Client: The target is an actinomycete peptidase M4 C-terminal domain-containing protein: MHYSSGPLNHWFYLASEGSGAKTVNGVSSNSPTCNNKPVTGAGRDVAAKVWYATLTNELTSRSGYAEAREGAIRQAKAIYGKGSAQCTSVAAAFDGIAVPAGTQTCSN

The starting binder is a nanobody: QVQLVESGGGLVQAGGSLRLSCAASERIDSFIIMGWFRQAPGKEREFVAAILIEFDYTDYADSVKGRFTISRDNNKNTISLQMNSLKPEDTAVYYCAASSRGSGGFRRGEPGHWGQGTQVTVSS

The predicted pose of the binder on its target:
Amino acid sequence: MHYSSGPLNHWFYLASEGSGAKTVNGVSSNSPTCNNKPVTGAGRDVAAKVWYATLTNELTSRSGYAEAREGAIRQAKAIYGKGSAQCTSVAAAFDGIAVPAGTQTCSN
Amino acid sequence: QVQLVESGGGLVQAGGSLRLSCAASERIDSFIIMGWFRQAPGKEREFVAAILIEFDYTDYADSVKGRFTISRDNNKNTISLQMNSLKPEDTAVYYCAASSRGSGGFRRGEPGHWGQGTQVTVSS
């Protein structure tokens, strides 16, 4: 998989901090979504743990963003449980960067 | 071609400490994961520690948790492994490893880039 810094960094910010206008360390920022829906962040530690588990357990050099989404949802369920707020944030962050859903959901 | 060069190995008494360093030929922020593996004579290479470079998330093999600490220094373009409370079982060649893309299987010993290794010997 080719990792560009842009889309995955945007996913990481959405999954950790959520969407919308924010002030972080006195600096205003706005992290919009491609689908105009809000994302509730799950915190930096959650986003990093899910991403690390996905990188190390799911992805290969040939994986694309669709595979990254499927793997991240699977890992979020394994770590935090089906239906967890953490899984919901992970999935919503992928929606927010326009990575389409596959077969993995936070409820299955 | 990415080059990784380990340093800091040597001979140490059980209970002692060593600090390993790994210098990269590219900026380390161009990698997604870096880490350390080790191989004792006659054994398979095994995972020791990893760091998710951009986000500082760390992971450790169970056998070293609480004794080893991985860290990075973007200014020096290095990662380090602080090894405390060393045991004879820690004797091995230690390898720096990195993945810049396609990092699947990193923990399974399939990173894209390896260093040449540095010997750590822990005497009883």

Where do they meet?

Consultant: The site combines target helices, including Phe12, Ala48, Lys49, Trp51, Tyr52 and Leu55, with loops around Tyr3 and Thr60. All three binder CDRs take part. Numbering is sequential along each chain, with no antibody scheme. Every structure and outcome here is computed, not measured.

Client: Binder Tyr57 rests against target Ala48, Lys49 and Tyr52, while Arg101 grazes target His2. Does Y57E with R101Q outperform the start?

Consultant: No, it is predicted to do far worse, with no reliable binding pose. Losing the aromatic packing may be responsible, but the two mutations cannot be separated.

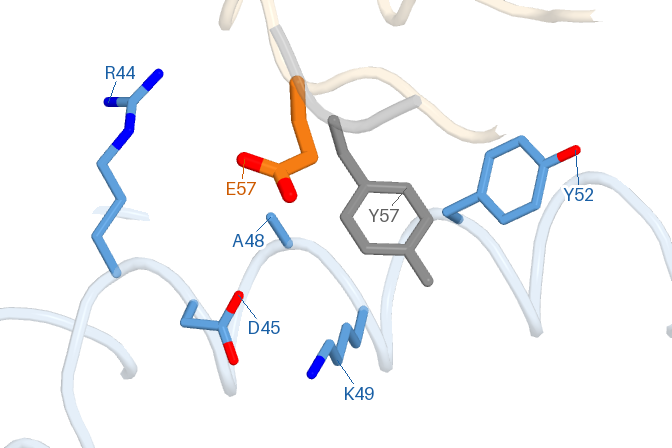
Y57E, with the old side chain gray, the new one orange, and target residues including Ala48, Lys49 and Tyr52 blue. Throughout, dashed lines are the polar contacts of just the one model drawn; the description keeps to bonds found in a majority of the models.

Client: Is G102R with F106I an improvement on the start? Binder Gly102 skims target Tyr3, Thr60 and Ser61, and Phe106 skims target Thr56.

Consultant: No, it is predicted to be on par, so the start remains the current lead. Both new side chains make only glancing contact. Binder Arg101 gains packing against target Tyr3, perhaps offsetting Gly104's lost backbone hydrogen bonds to target Leu55 and Leu59.

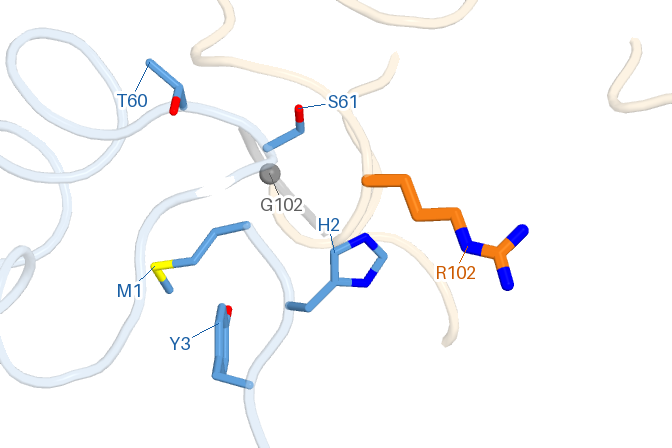
G102R near target Met1, His2 and Ser61.

Client: Where does F55W with G102M land? Binder Phe55 lies against target Phe12 and Trp51 and makes a backbone hydrogen bond to target Arg44; Gly102 hardly makes contact.

Consultant: Above the start in the predictions, becoming the current lead. Trp55 keeps the packing and adds target Leu8, without the Arg44 bond. Met102 reaches target Trp51 and Leu59, and binder Ser103 meets target Thr60. The larger side chains probably bury more hydrophobic surface, although binder Ala50 loses its packing and Glu54 its hydrogen bond.

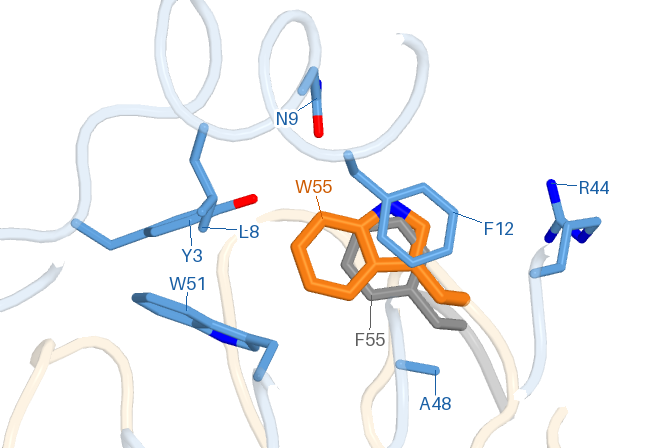
F55W with target Leu8, Phe12 and Trp51.

Client: Does E54D with Y57D weaken or strengthen the grip? Binder Glu54 now brushes target Tyr3 and Asn9; Tyr57 still covers target Ala48, Lys49 and Tyr52.

Consultant: It greatly weakens the predicted grip, and no dependable pose emerges. A short, charged aspartate is probably a poor substitute for a ring lying across a helix.

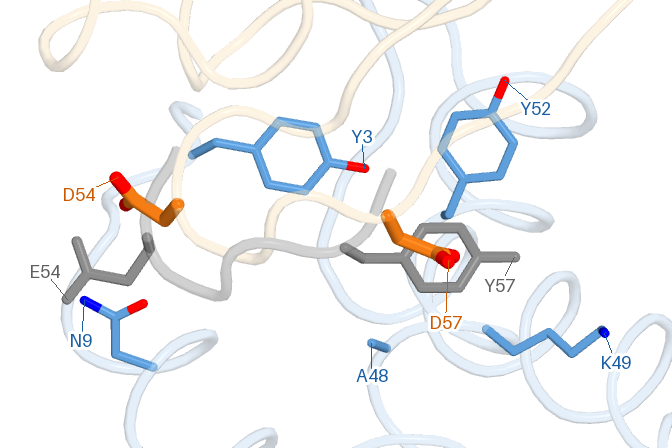
Y57D and E54D with target Tyr3, Asn9, Ala48, Lys49 and Tyr52.

Client: Does R101E with R107K outperform the current lead? Binder Arg101 lightly touches target Met1, His2 and Leu55, and Arg107 leans on target Thr56.

Consultant: Yes, it is predicted to, and both mutations carry forward. Lys107 keeps the Thr56 contact, while Glu101 only grazes target Leu55 and Ser61. These contacts do not explain the gain.

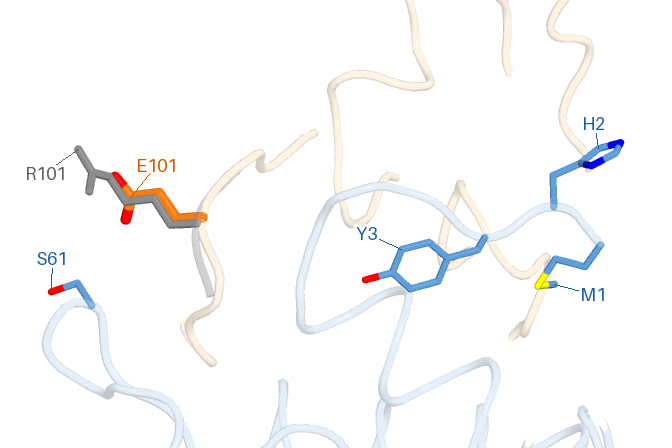
R101E near target Met1, His2 and Ser61.

Client: Is I33L with R108M an improvement? Binder Ile33 sits against target Tyr52, and Arg108 just reaches target Thr56.

Consultant: No, it is a predicted step backward. Leu33 contacts target Tyr52 and Leu55, but Met108 finds no lasting partner. Binder Gly104 loses its backbone bond to target Leu55, which may outweigh the added packing.

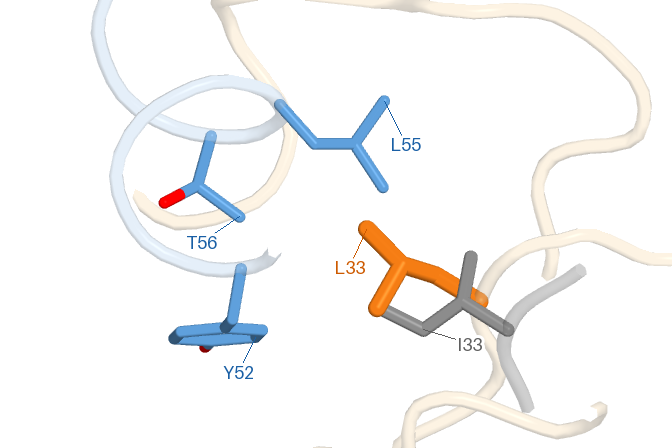
I33L beside target Tyr52, Leu55 and Thr56.

Client: Binder Asp59 contacts and hydrogen-bonds to target Tyr52, and Ser103 rests on target Thr60. Where does D59N with S103E land?

Consultant: Far below the current lead, as modelled. Asn59 preserves both interactions, but Glu103 scarcely reaches Thr60, and binder Gly104 again loses its bond to target Leu55. A long, charged side chain may unsettle this stretch of CDR3, despite extra packing elsewhere.

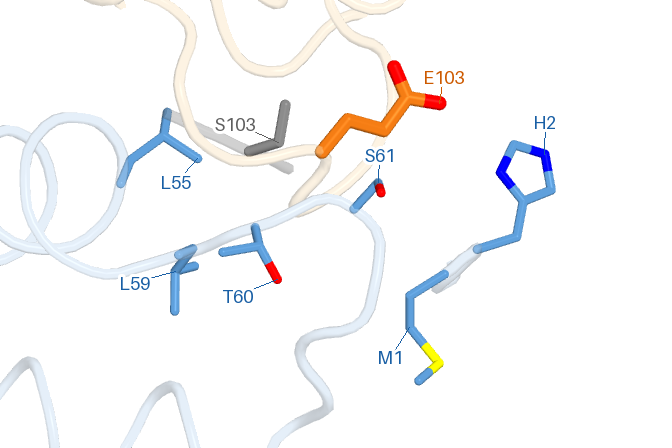
S103E near target Leu55, Leu59 and Thr60.

Client: What does W55I with S103F do to the grip? Binder Trp55 nestles against target Leu8, Phe12 and Trp51, and Ser103 against target Thr60.

Consultant: The predicted grip is much weaker, with no convincing pose. Isoleucine probably cannot cover the patch that tryptophan spans, and phenylalanine may crowd the target loop.

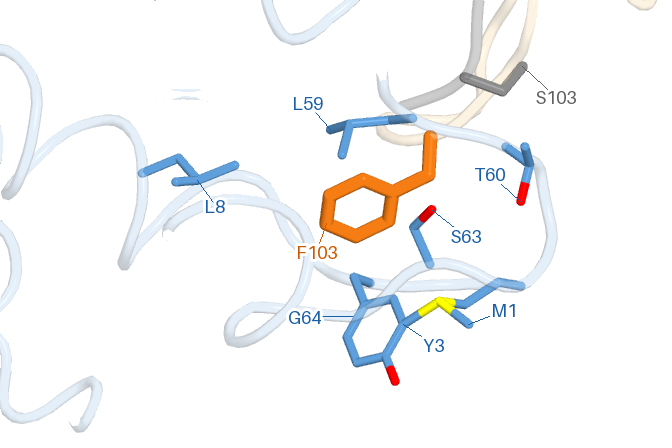
S103F with target Tyr3, Leu59 and Thr60.

Client: In the current lead, Glu54 again hydrogen-bonds to target Asn9, and Ser103 contacts target Thr60. Does E54L with S103W outperform it?

Consultant: No, it is predicted to underperform. Trp103 spreads over target Leu59, Thr60 and Ser61, while Leu54 loses the bond and merely skims target Ser5 and Asn9. Either mutation could be responsible; broader contact does not guarantee a gain.

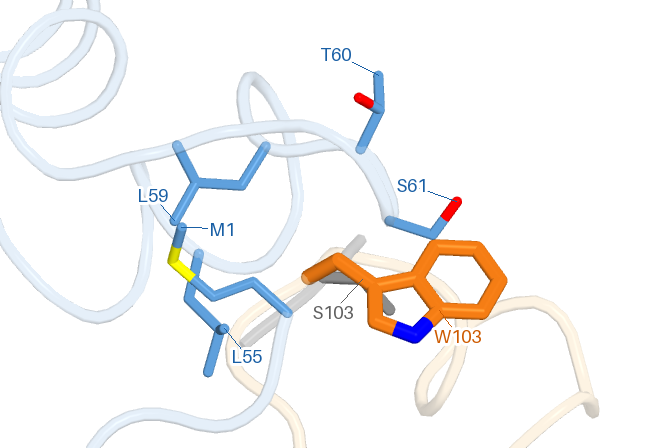
S103W beside target Leu59, Thr60 and Ser61.

Client: Is E54M with G105K an improvement? Binder Glu54 has that bond to target Asn9, and Gly105 has no consistent contact.

Consultant: Yes, a predicted improvement, and it becomes the current lead. Met54 only brushes target Tyr3 and Asn9, and Lys105 target Ser61. However, binder Ile32 gains packing against target Tyr3, Trp51 and Leu55, so the benefit may be indirect. Glu54's bond appears dispensable.

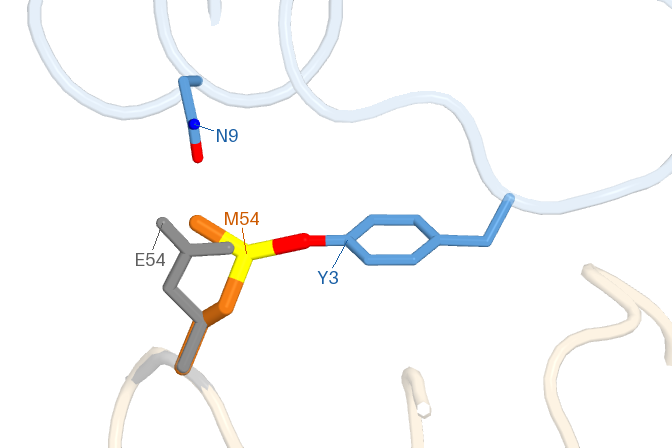
E54M near target Tyr3 and Asn9.

Client: Where does I32K with Y57I land? Binder Ile32 has those new contacts, and Tyr57 lies across target Ala48, Lys49 and Tyr52.

Consultant: Below the current lead, by prediction. Lys32 contacts and hydrogen-bonds to target Tyr3 but gives up Trp51 and Leu55. Ile57 meets target Phe12, Ala48 and Tyr52, leaving Lys49. Binder Ser100 also loses its backbone bond to target Tyr3. Lysine's charge may suit the hydrophobic patch poorly.

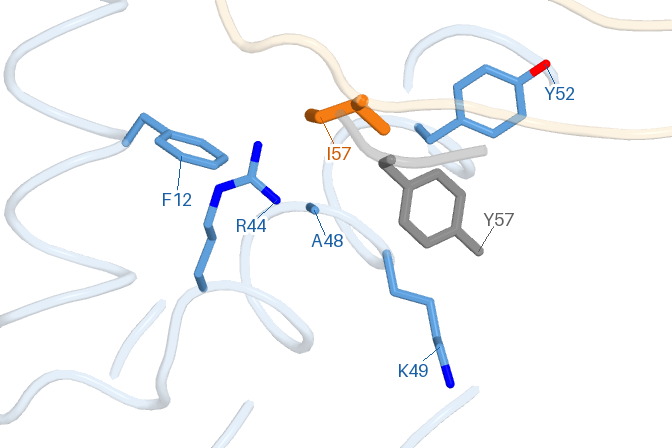
Y57I with target Phe12, Ala48, Lys49 and Tyr52.

Client: Does Y57G with S100A weaken or strengthen the grip? Binder Tyr57 has its usual helix contacts, and Ser100 its backbone bond to target Tyr3.

Consultant: It weakens the modelled grip. Gly57 only grazes target Ala48, and Ala100 holds no stable contact. Alanine retains the backbone groups needed for that bond, so its loss suggests the loop shifts.

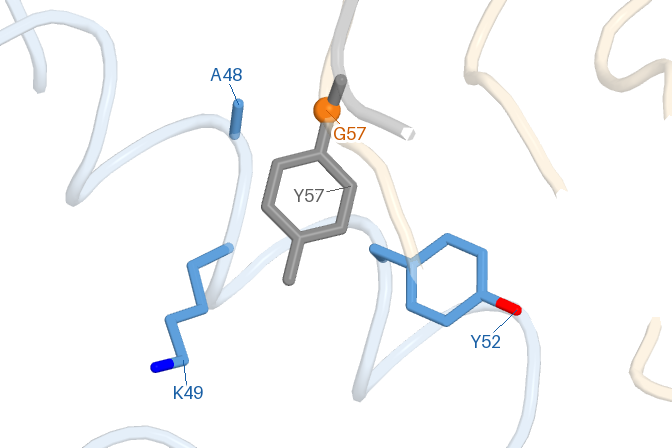
Y57G beside target Ala48, Lys49 and Tyr52.

Client: Does I33D with S103T outperform the current lead? Binder Ile33 now only skims target Tyr52 and Leu55, while Ser103 sits against target Thr60.

Consultant: Yes, the predictions favor it, and both mutations are kept. Asp33 packs against target Tyr52 and hydrogen-bonds to it, while Thr103 retains target Thr60. Binder Ala50, Met54 and Trp55 gain packing as Ile32 loses its own. A carboxylate is a good partner for a tyrosine hydroxyl, which may help, though neither mutation is tested alone.

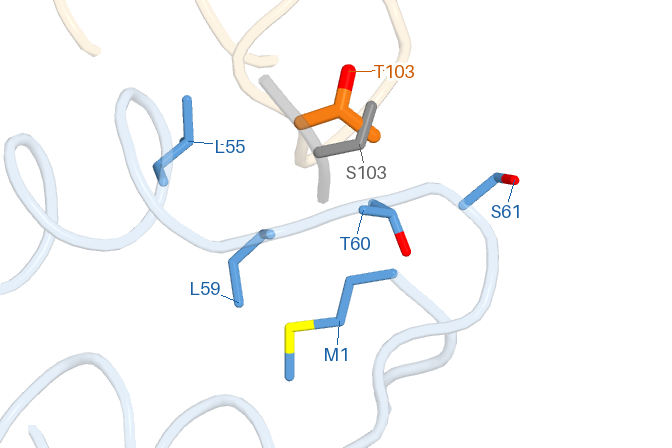
S103T near target Leu59, Thr60 and Ser61.

Client: Is L52A with W55F an improvement? Binder Leu52 touches target Tyr52. Trp55 now contacts target Leu8, Trp11, Phe12, Ala48 and Trp51 and hydrogen-bonds to Asn9.

Consultant: No, it is a computed step backward. Ala52 still meets Tyr52, but binder Asp33 and Ala50 lose hold of it. Phe55 regains the backbone bond to target Arg44 while giving up Trp11, Ala48 and Asn9. Tryptophan's larger ring and its NH donor probably suit this patch better.

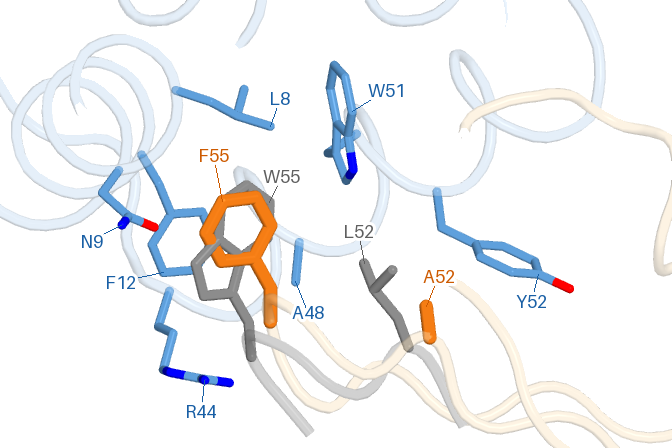
W55F and L52A with target Leu8, Asn9, Phe12, Trp51 and Tyr52.

Client: And where does L52A with R108E land? Binder Leu52 rests on target Tyr52, and Arg108 brushes target Thr56.

Consultant: Far below the current lead in the predictions, without a trustworthy pose. Since the previous L52A variant keeps a pose, the charge reversal may contribute, though Arg108's faint contact does not explain it.

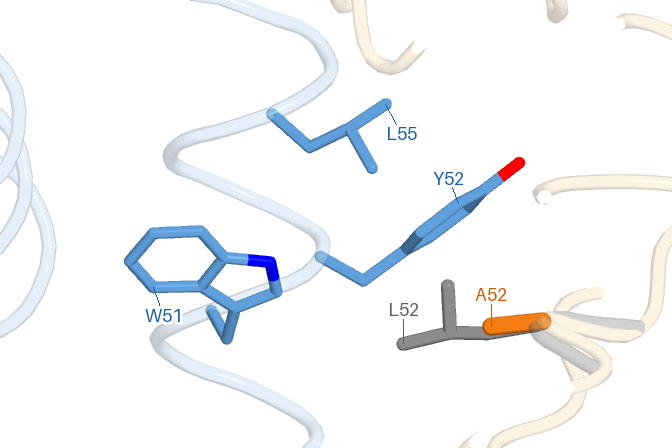
L52A overlaid on the earlier design's pose, with target Trp51, Tyr52 and Leu55.

Client: How does Y57I with T103Q affect the grip? Binder Tyr57 covers target Ala48, Lys49 and Tyr52, and Thr103 meets target Thr60.

Consultant: It is expected to weaken it severely, and the pose is uncertain. The earlier Y57I variant suffers less, so the longer glutamine may add a cost, although the backgrounds differ.

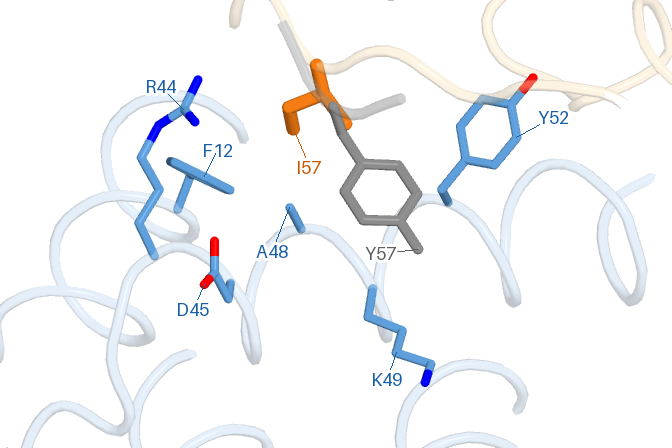
Y57I near target Ala48, Lys49 and Tyr52.

Client: Does D33K with Y57L outperform the current lead? Binder Asp33 hydrogen-bonds to target Tyr52, which Tyr57 also touches.

Consultant: No, it is predicted to fall far short and cannot be placed reliably. Lysine cannot accept a hydrogen bond as aspartate does, and leucine lacks a flat ring, so both contacts may suffer.

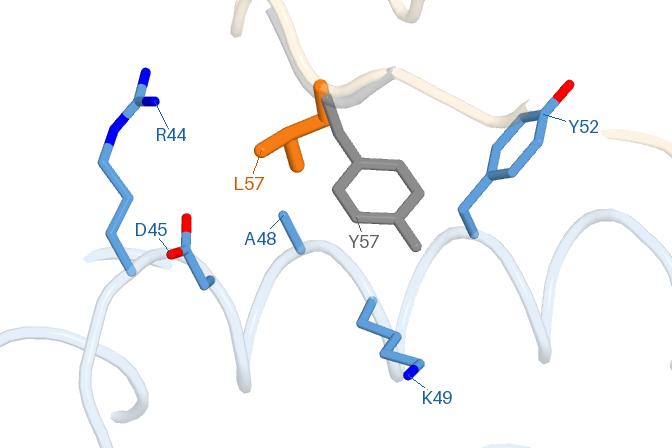
Y57L overlaid on the earlier design's pose, with target Ala48, Lys49 and Tyr52.

Client: Is A50S with Y57L an improvement? Binder Ala50 and Tyr57 both lie against target Tyr52.

Consultant: No, it is a large predicted step backward, again with no clear pose. Binder Asp33 is intact here, which casts suspicion on the shared Y57L without clearing the more polar Ser50.

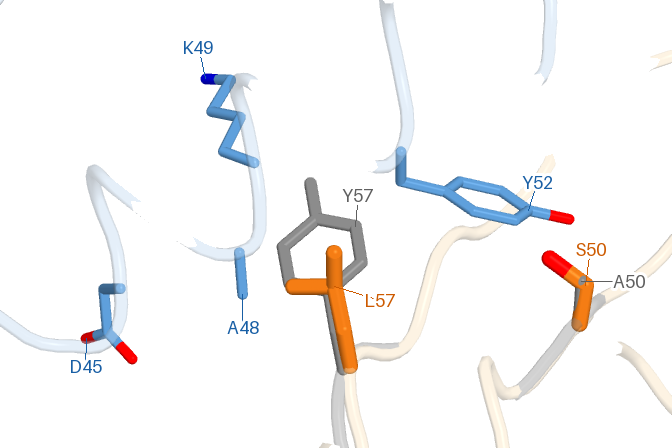
Y57L and A50S overlaid on the earlier design's pose, with target Ala48, Lys49 and Tyr52.

Client: Where does Y57R with M102L land? Binder Tyr57 has the same helix contacts. Met102 lies against target Met1, Tyr3, Trp51 and Leu55, with a backbone bond to Met1.

Consultant: Far below the current lead, as predicted, and the pose is unresolved. Arginine may be repelled by target Lys49, and branched leucine may fit less well than flexible methionine.

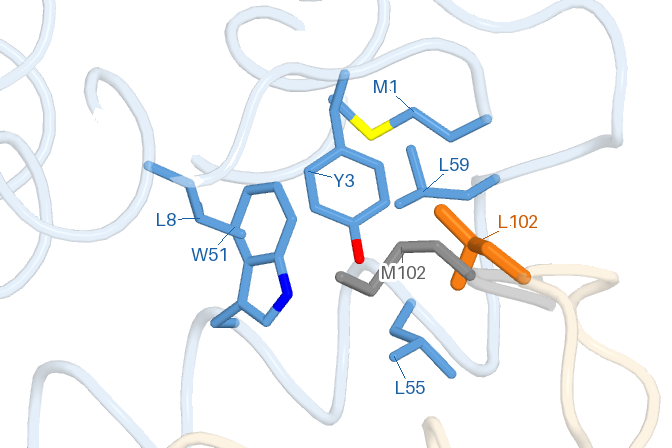
M102L overlaid on the earlier design's pose, with target Met1, Tyr3, Trp51 and Leu55.

Client: Which design is best overall?

Consultant: The one carrying I33D, E54M, F55W, R101E, G102M, S103T, G105K and R107K. It is predicted to be far better than the start, with a confidently modelled interface.

Its sequence is: QVQLVESGGGLVQAGGSLRLSCAASERIDSFIDMGWFRQAPGKEREFVAAILIMWDYTDYADSVKGRFTISRDNNKNTISLQMNSLKPEDTAVYYCAASSEMTGKFKRGEPGHWGQGTQVTVSS

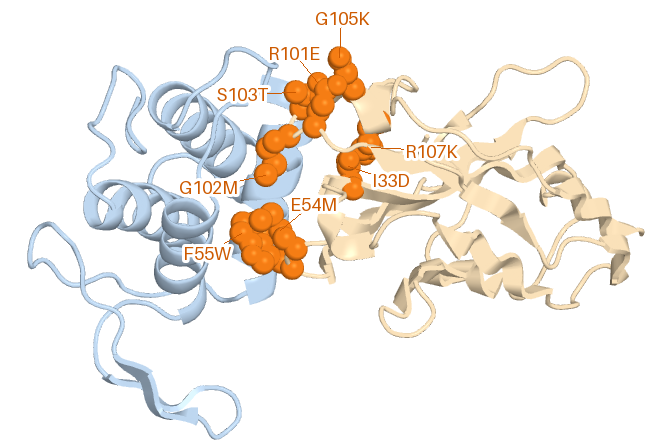
The final complex, with the target pale blue, the binder pale orange, and side chains that differ from the start as orange spheres.

Client: What does this target want from a binder?

Consultant: The predictions favor broad hydrophobic cover with a few well-placed hydrogen bonds. Binder Trp55 spreads a large aromatic ring over the patch around target Leu8, Phe12 and Trp51, while flexible Met102 reaches target Met1, Tyr3, Trp51 and Leu55. Binder Tyr57 spans target Ala48, Lys49 and Tyr52, and every variant replacing it fares worse. Target Tyr52 is also surrounded by binder Ala50, Leu52, Asp59 and Lys107, with Asp33 supplying a hydrogen-bond acceptor.

In CDR3, they favor a small serine or threonine at 103 against target Thr60, next to Gly104's backbone bond with target Leu55. They argue against long or bulky residues at binder position 103, shrinking Trp55 and replacing Tyr57. Because the mutations come in pairs, these single-position preferences remain inferences, strongest where the pattern repeats.